The target is a MADF domain-containing protein from the bean weevil Acanthoscelides obtectus, and the sequence used here may be just one domain of it.

Target sequence: MNHLKIDTELLISAIESKNCIWDIACDEYKNRDIKNAAFLEVAAVVVHEFDRLSEKEKHETVLLIQKRWKTARDAYVRDRAKL

The site is mostly helical. It includes a stretch from E9 to E16, along with W22, V45, W69 and D74 to V77, plus the loop residues S17, R78 and L83.

The binder is an antibody Fv, starting from these sequences: VH: EVQLVESGGGLVQPGGSLRLSCATSGFGFRYWAMSWVRQPPGKALEWLGFIRNSPSGGTTEYSASVKGRFSISRDNSQSILYLQMNTLRAEDSATYYCARLLMFLRVFNYWGQGTSVTVSS VL: DIVMTQSPSSLAVSAGEKVTMSCKSSQSLFNSKNGKNGLAWYQQKPGQSPKLLIYWASRRYSGVPDRFTGSGSGTDFTLTINGVQAEDLAVYYCKQSLNGFTFGGGTKLELK

Computed backbone of the complex, before any changes:
């Protein structure tokens, strides 16, 4: 069970520089491989000792971070507009 | 616990210089944009400038009122934000706050206690 | 340059009353890129630094009591306090974030 506590404001701050995650006008926005690489970099910021995780744990952690981003986008940053 | 502590305020003559420091703790400083905001005694808040987080290039922007006289820098290894103030004037007398800037929302979500600067003959 | 005008400059109310205060901008604060109004409200209690209350005109920041309600769009914005309490005595500032950052002049709330 992955009950990792992620600081939502740190997550949003880390995503600021990753246009491919949030900017629909960015060419890389439609590129799944570039977005996945960006989420790996975000995971390294928001998860303590991410580098020490197994490959399976890294994968599960990135999925959790993507879910938390969607939740944060819906709760904090998205209001009537697309992100 | 997020903490922001300003220091370096004091009395200075017109035309002088001061450097303010904001010591930070309890958060990943290099991943946060930071800002300086001042408040003259009994008056409204005035934004001075911000510095972007390191992944965004650490670039700065300034209000027109201080551009060319003030400069913002950061030391990520020590988690310290700086404000260099040059060519000080009487109207620069204020309490100076550092603030953590959540750039995606463009809000100041944590503030220090402030440090006082008095520019007087 | 965006000019922010707050009114009234001060007001006095009894505990438990409803309070409204106005913030007007010289140009629309609607950001077409994200669909949000770049307007926030801050509270500054005597002798303290400011605290964030409201962002994007109407969204309460974490930990802010639900008696604080932000509303409005474009150029006209309102902060409402439903049932003022003694700890709400402060100066309230609006702030635009569409082009740089500009605070309003503040509204001082006093208890009768």
């Amino acid at each position: 069970m992955n009950h990792l506590k992620i600081d939502t404001e740190l997550l949003i701050s880390a995503i600021e520089s990753k246009n491919c995650i949030w900017d629909i006008a960015c060419d890389e926005y439609k590129n799944r491989d570039i977005k996945n690489a960006a989420f790996l970099e975000v995971a390294a910021v928001v998860v303590h000792e991410f580098d020490r995780l197994s490959e399976k744990e890294k994968h599960e952690t990135v999925l959790l971070i993507q879910k938390r981003w969607k939740t944060a986008r819906d709760a904090y940053v998205r209001d009537r507009a697309k992100l | 616990e997020v903490q922001l502590v300003e220091s370096g305020g004091g009395l200075v003559q017109p035309g002088g210089s001061l450097r303010l420091s904001c010591a930070t703790s309890g958060f990943g400083f290099r991943y946060w944009a930071m800002s300086w905001v001042r408040q003259p005694p009994g008056k409204a808040l005035e934004w001075l400038g911000f510095i972007r987080n390191s992944p965004s290039g650490g670039t700065t922007e300034y209000s027109a009122s201080v551009k060319g006289r003030f400069s913002i820098s950061r030391d990520n290894s020590q988690s310290i934000l700086y404000l260099q103030m040059n060519t000080l004037r009487a109207e620069d007398s204020a309490t100076y706050y550092c603030a953590r800037l959540l750039m995606f929302l463009r809000v100041f979500n944590y503030w220090g206690q402030g440090t006082s600067v008095t520019v007087s003959s | 340059d965006i000019v922010m005008t707050q009114s009234p400059s001060s007001l006095a109310v009894s505990a438990g009353e409803k309070v409204t205060m106005s913030c007007k901008s010289s140009q629309s604060l609607f950001n077409s890129k994200n669909g949000k109004n770049g307007l926030a409200w801050y509270q500054q209690k005597p002798g303290q630094s400011p605290k964030l209350l409201i962002y994007w005109a109407s969204r309460r920041y974490s930990g802010v009591p639900d008696r604080f309600t932000g509303s409005g769009s474009g150029t006209d914005f309102t902060l409402t306090i439903n049932g003022v309490q003694a700890e709400d005595l402060a100066v309230y500032y609006c702030k635009q974030s569409l082009n740089g950052f500009t605070f309003g002049g503040g509204t001082k709330l006093e208890l009768k």

Heavy and light chain residues carry the prefixes H: and L:, target residues have none, and numbering runs sequentially along each chain. Every structure and binding outcome here is computed, not measured.

## Mutant 1: three heavy chain loops

Q: Is H:Y31L/H:N53T/H:L102F predicted to weaken or strengthen binding?

A: Weaken it, by a lot. In the starting design, H:Y31 rests on V45 and hydrogen bonds to S13 through its own backbone, H:N53 bonds to the S13 backbone, and H:L102 sits against E9 and I12. The mutant has no reliable pose, and the three edits can't be judged separately.

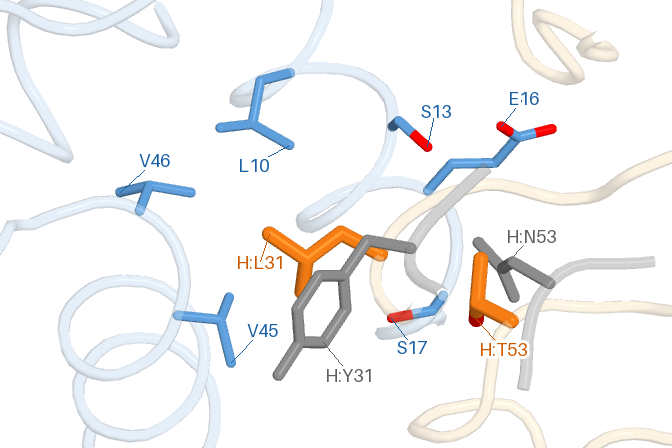
H:Y31L and H:N53T near S13, E16 and V45, with old side chains gray, new ones orange and target residues blue. In every panel, a dashed line is a polar contact in that particular model; the text follows the consensus of the predictions, so the two can differ.

## Mutant 2: CDR-H1 and CDR-H2

Q: Good or bad for predicted binding: H:Y31N/H:N53F?

A: Very bad, with no dependable pose. Asparagine offers V45 little of tyrosine's broad surface, and phenylalanine's side chain cannot hydrogen bond to S13. Either could be the problem.

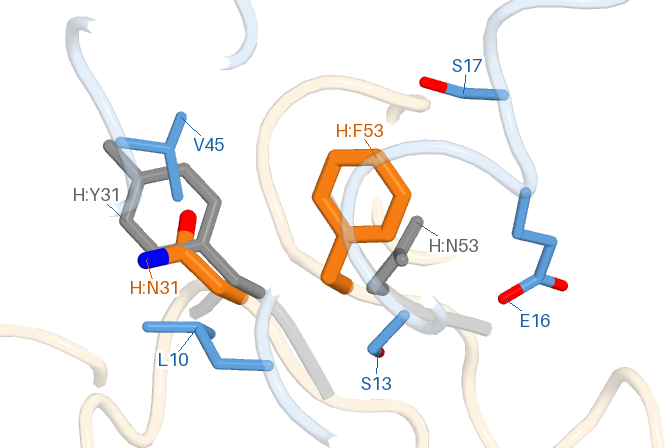
H:Y31N/H:N53F laid onto the earlier pose, near S13, E16 and V45.

## Mutant 3: proline in CDR-L1

Q: Does L:G35P weaken the modelled interaction?

A: No, it is essentially unaffected. The glycine has no consistent contact with the target, while proline reaches R80. That extra touch apparently adds little, and the starting design remains the running best.

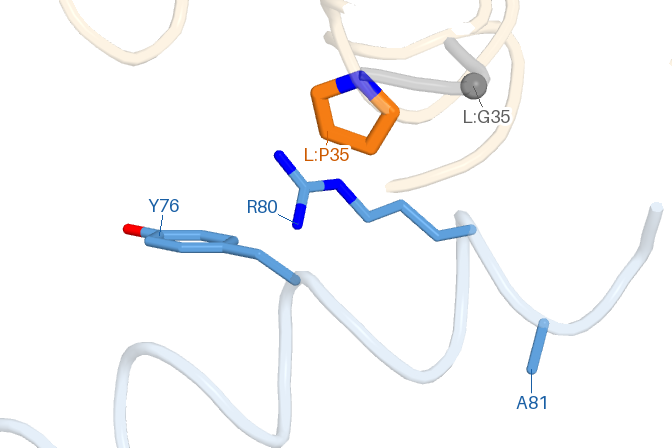
L:G35P with Y76, R80 and A81.

## Mutant 4: valine in CDR-H3

Q: Is H:L105V expected to weaken or strengthen the association?

A: Weaken it. H:L105 only grazes Y76, yet the valine version has no reliable pose. So faint a contact hardly explains this. Valine is shorter and branches nearer the backbone, so it may disturb the loop's shape.

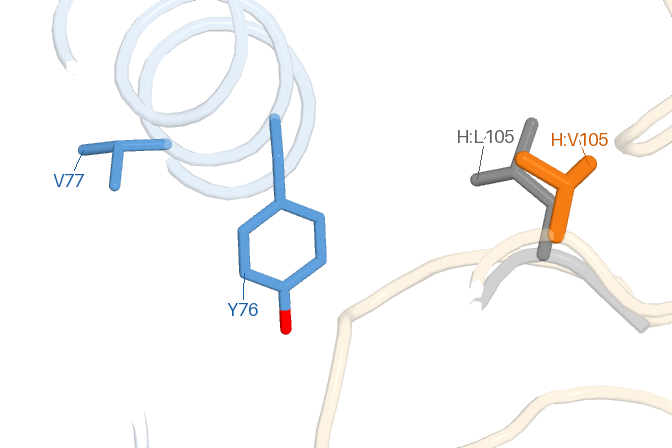
H:L105V beside Y76 and V77.

## Mutant 5: an arginine and a glycine

Q: Good or bad for computed binding: H:R100L/L:G35A?

A: Very bad, and the pose becomes uncertain. H:R100 forms a salt bridge with E9, which uncharged leucine cannot do. Since L:G35 has no steady contact and tolerates proline, the arginine edit is the likelier cause, though it isn't tested alone.

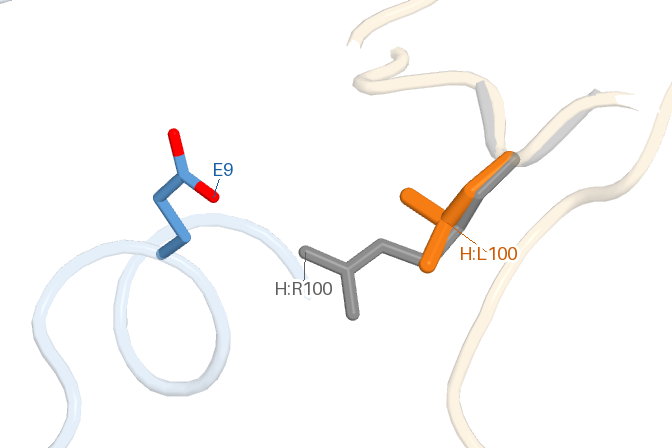
H:R100L laid onto the earlier pose, next to E9.

## Mutant 6: two tyrosines

Q: Does H:Y110L/L:Y61F weaken the predicted interaction?

A: Yes, it does. H:Y110 just brushes E9, whereas L:Y61, in CDR-L2, both leans on it and hydrogen bonds to it. The mutant has no trustworthy pose. Phenylalanine lacks the hydroxyl that suits a carboxylate, a plausible cost, but the heavy chain edit may contribute too.

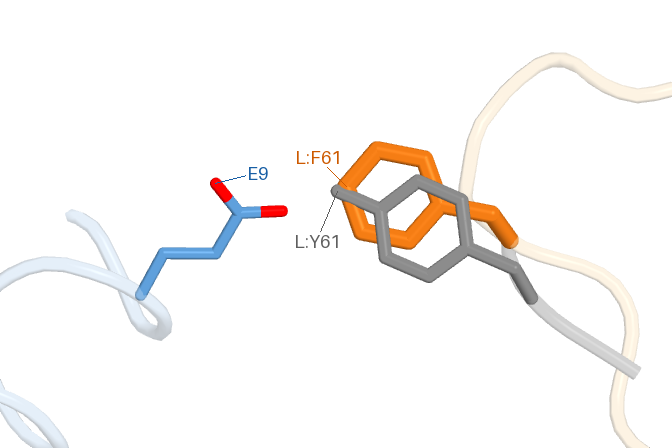
L:Y61F next to E9.

## Mutant 7: lysine in CDR-H1

Q: Does H:G28K weaken or strengthen the modelled association?

A: It strengthens it. The glycine makes no lasting contact, but lysine lies against L10 and hydrogen bonds to the backbone of V45. H:N53 also picks up a bond to E16. Lysine probably fits because it pairs a greasy stem, good for leucine, with a polar tip. This mutant becomes the running best.

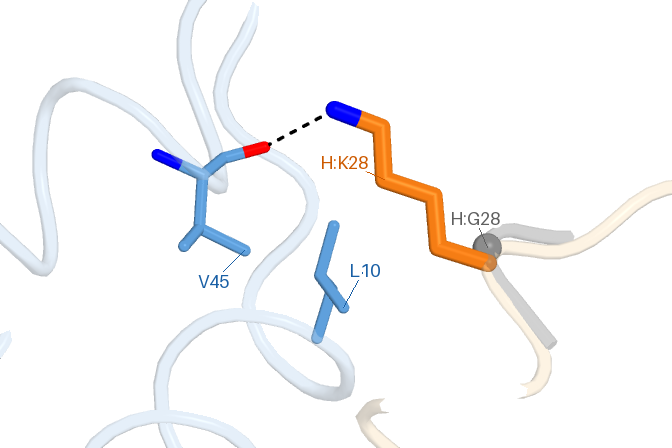
H:G28K with L10 and V45.

## Mutant 8: the CDR-H1 tryptophan

Q: Good or bad for predicted binding: H:W32L?

A: Very bad. The tryptophan spreads across E9, L10 and S13, and with leucine there is no convincing pose. Being hydrophobic seems insufficient here: a flat ring probably covers this face of the helix better than a branched chain.

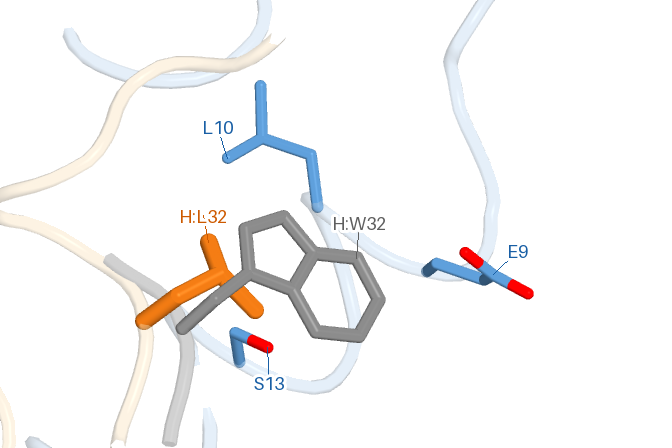
H:W32L with E9, L10 and S13.

## Mutant 9: two lysines

Q: Does H:R100K/L:N34K weaken the computed interaction?

A: Yes, severely, leaving no reliable pose. Lysine keeps the charge of H:R100 but lacks the forked tip with which arginine can grip E9. Meanwhile L:N34 lightly touches V77 and R78, so a lysine there could be repelled by R78. Both explanations remain open.

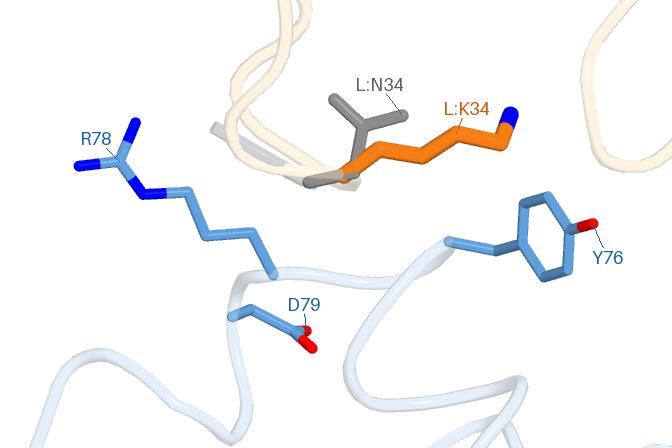
L:N34K laid onto the earlier pose, near Y76, R78 and D79.

## Mutant 10: CDR-H3 and the light framework

Q: Is H:N109T/L:Y55H predicted to weaken or strengthen binding?

A: Strengthen it. Oddly, both positions loosen their hold: H:109 goes from a hydrogen bond with E9 to a glancing touch, and L:55 goes from resting on Y76 to skimming it. H:L102 does gain contact with S13, but the contacts don't really explain the improvement. Both edits join the running best.

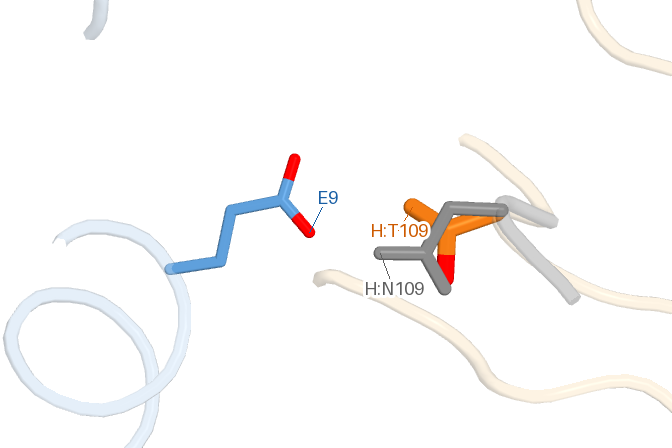
H:N109T next to E9.

## Mutant 11: two positive charges

Q: Good or bad for modelled binding: H:K28Y/L:R59Q?

A: Very bad. Tyrosine still covers L10 but lacks lysine's bond to the V45 backbone. L:R59 by now only brushes A75 and D79, and glutamine brushes just A75. Elsewhere, H:F104 loses contact with I15 and E16, and L:W56 with A75. The missing hydrogen bond may matter, as may the loss of positive charge near D79.

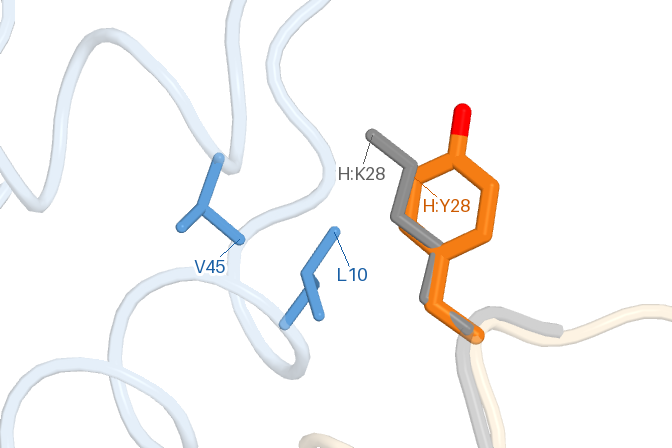
H:K28Y with L10 and V45.

## Mutant 12: three smaller side chains

Q: Does H:W32F/H:F104L/L:K36A weaken the predicted interaction?

A: No, it tightens. H:F32 covers E9, L10 and S13 just as tryptophan does, supporting the idea that this position wants a ring. H:L104 keeps I12, E16 and W22 while giving up I15, W69 and V77. L:A36 drops the lysine's faint contact with R78 and D79.

Nearby, H:T109 now sits against E9 and hydrogen bonds to it, and L:W56 trades packing on A75 for a bond to the Y76 backbone. Smaller side chains may let the partners settle together differently, though no single edit can take the credit. All three carry forward into the running best.

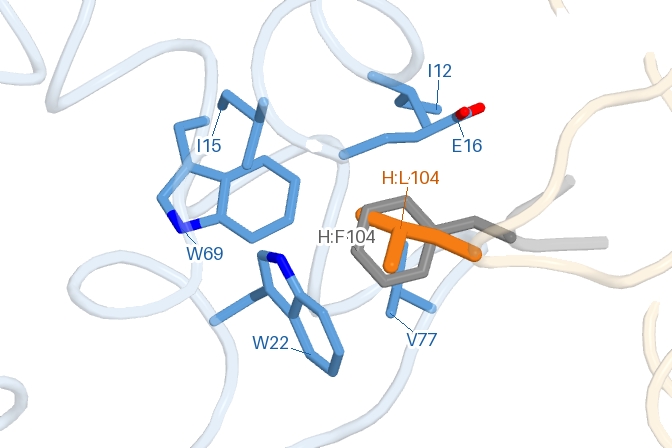
H:F104L among I12, I15, E16, W22, W69 and V77.

## Mutant 13: methionine in CDR-H3

Q: Is H:L102M expected to weaken or strengthen the association?

A: Neither. Leucine at this stage rests on E9 alone, and the longer methionine reaches I12 as well. The two flexible, nonpolar side chains seem about equally suitable, and the running best keeps leucine.

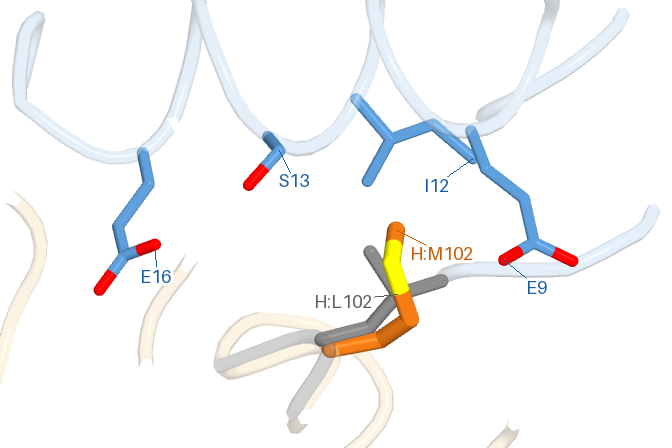
H:L102M with E9, I12, S13 and E16.

## Mutant 14: leucine in CDR-H2

Q: Good or bad for computed binding: H:N53L?

A: Bad. Asparagine's hydrogen bond to the S13 backbone gives way to leucine lying against E16. H:S56 gains a bond to E16, but that apparently doesn't compensate. A small polar side chain probably suits this polar patch better than a greasy one.

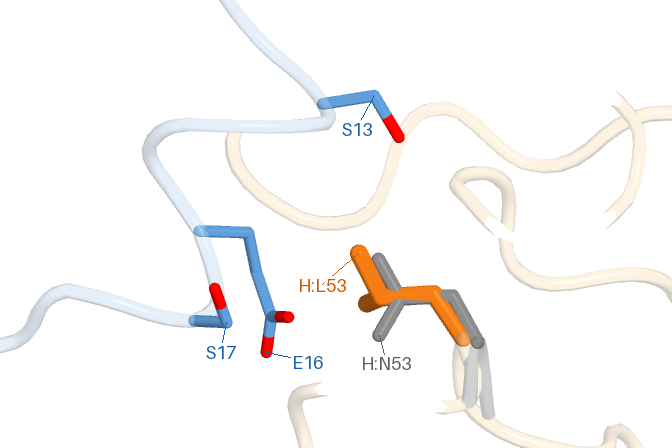
H:N53L with S13, E16 and S17.

## Mutant 15: an amide and a ring

Q: Does H:A33N/H:L104F weaken the modelled interaction?

A: Yes, it does. Locally, both edits add contacts: H:N33 hydrogen bonds to E16 where alanine only skims S13 and E16, and the restored H:F104 regains I15 and W69. But H:Y31 loses its backbone bond to S13 while picking up L10, L:W56 comes off V77, and L:R59 ends up near the like-charged R78. The added bulk may shift the binder at the expense of contacts elsewhere.

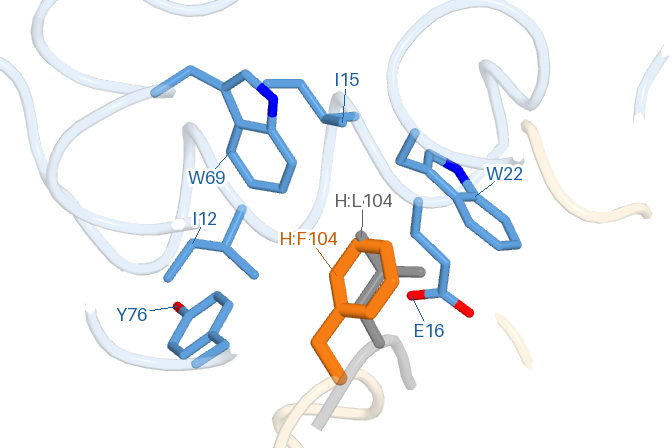
H:L104F among I12, I15, E16, W22, W69 and Y76.

## Mutant 16: CDR-H2 and CDR-H3

Q: Is H:N53K/H:L102M/H:Y110H predicted to weaken or strengthen binding?

A: Weaken it, sharply. H:K53 keeps the bond to the S13 backbone and adds a salt bridge with E16. H:M102 adds I12 to its E9 contact, H:H110 brushes E9 as tyrosine does, and H:L104 gains V77. None of this explains the drop. Since H:L102M is neutral alone, suspicion falls on the other two edits or on the combination.

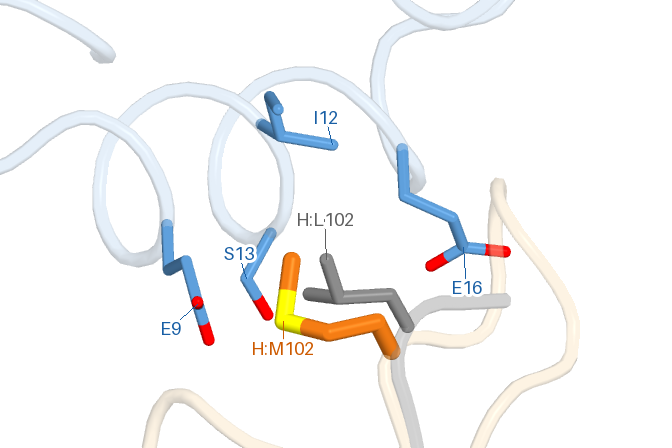
H:L102M with E9, I12, S13 and E16.

## What this target wants

The best design overall is mutant 12, which carries H:G28K/H:W32F/H:F104L/H:N109T and L:K36A/L:Y55H. It is predicted to bind far better than the starting design, with a confidently modelled interface.

Final sequences: VH: EVQLVESGGGLVQPGGSLRLSCATSGFKFRYFAMSWVRQPPGKALEWLGFIRNSPSGGTTEYSASVKGRFSISRDNSQSILYLQMNTLRAEDSATYYCARLLMLLRVFTYWGQGTSVTVSS VL: DIVMTQSPSSLAVSAGEKVTMSCKSSQSLFNSKNGANGLAWYQQKPGQSPKLLIHWASRRYSGVPDRFTGSGSGTDFTLTINGVQAEDLAVYYCKQSLNGFTFGGGTKLELK

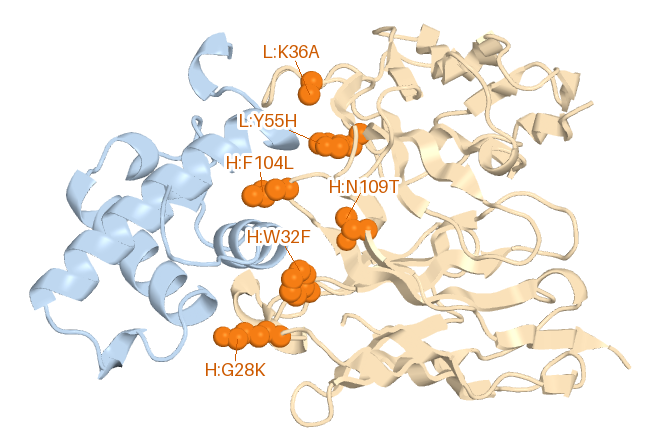
The whole final complex, with the target pale blue, the binder pale orange and side chains that differ from the start as orange spheres.

The predictions favor surrounding E9 with polar partners: arginine at H:100 for the salt bridge, with the hydroxyls of L:Y61 and H:T109 alongside. On the same helix, they favor an aromatic ring at H:32 over E9, L10 and S13, and asparagine at H:53 for the S13 backbone. Lysine at H:28, the one edit that helps when tested alone, links L10 to V45, where H:Y31 also rests.

CDR-H3 supplies nonpolar contacts, with leucine or methionine at H:102 and H:M103 against E16. Leucine at H:104 meets I12, E16 and W22, although its advantage over phenylalanine is never isolated. At the other end of the site, H:L105 and L:H55 lie against Y76, while L:W56 and L:R59 hydrogen bond to the backbone from D74 to V77.

The predictions argue against leucine at H:32 or H:53 and valine at H:105. Replacing H:R100, H:Y31, H:K28 or L:Y61 also looks risky, though those changes are only tried alongside other edits. Above all, extra contacts are not enough: several mutants gain them, even a salt bridge to E16, yet are predicted to bind no better or worse than before.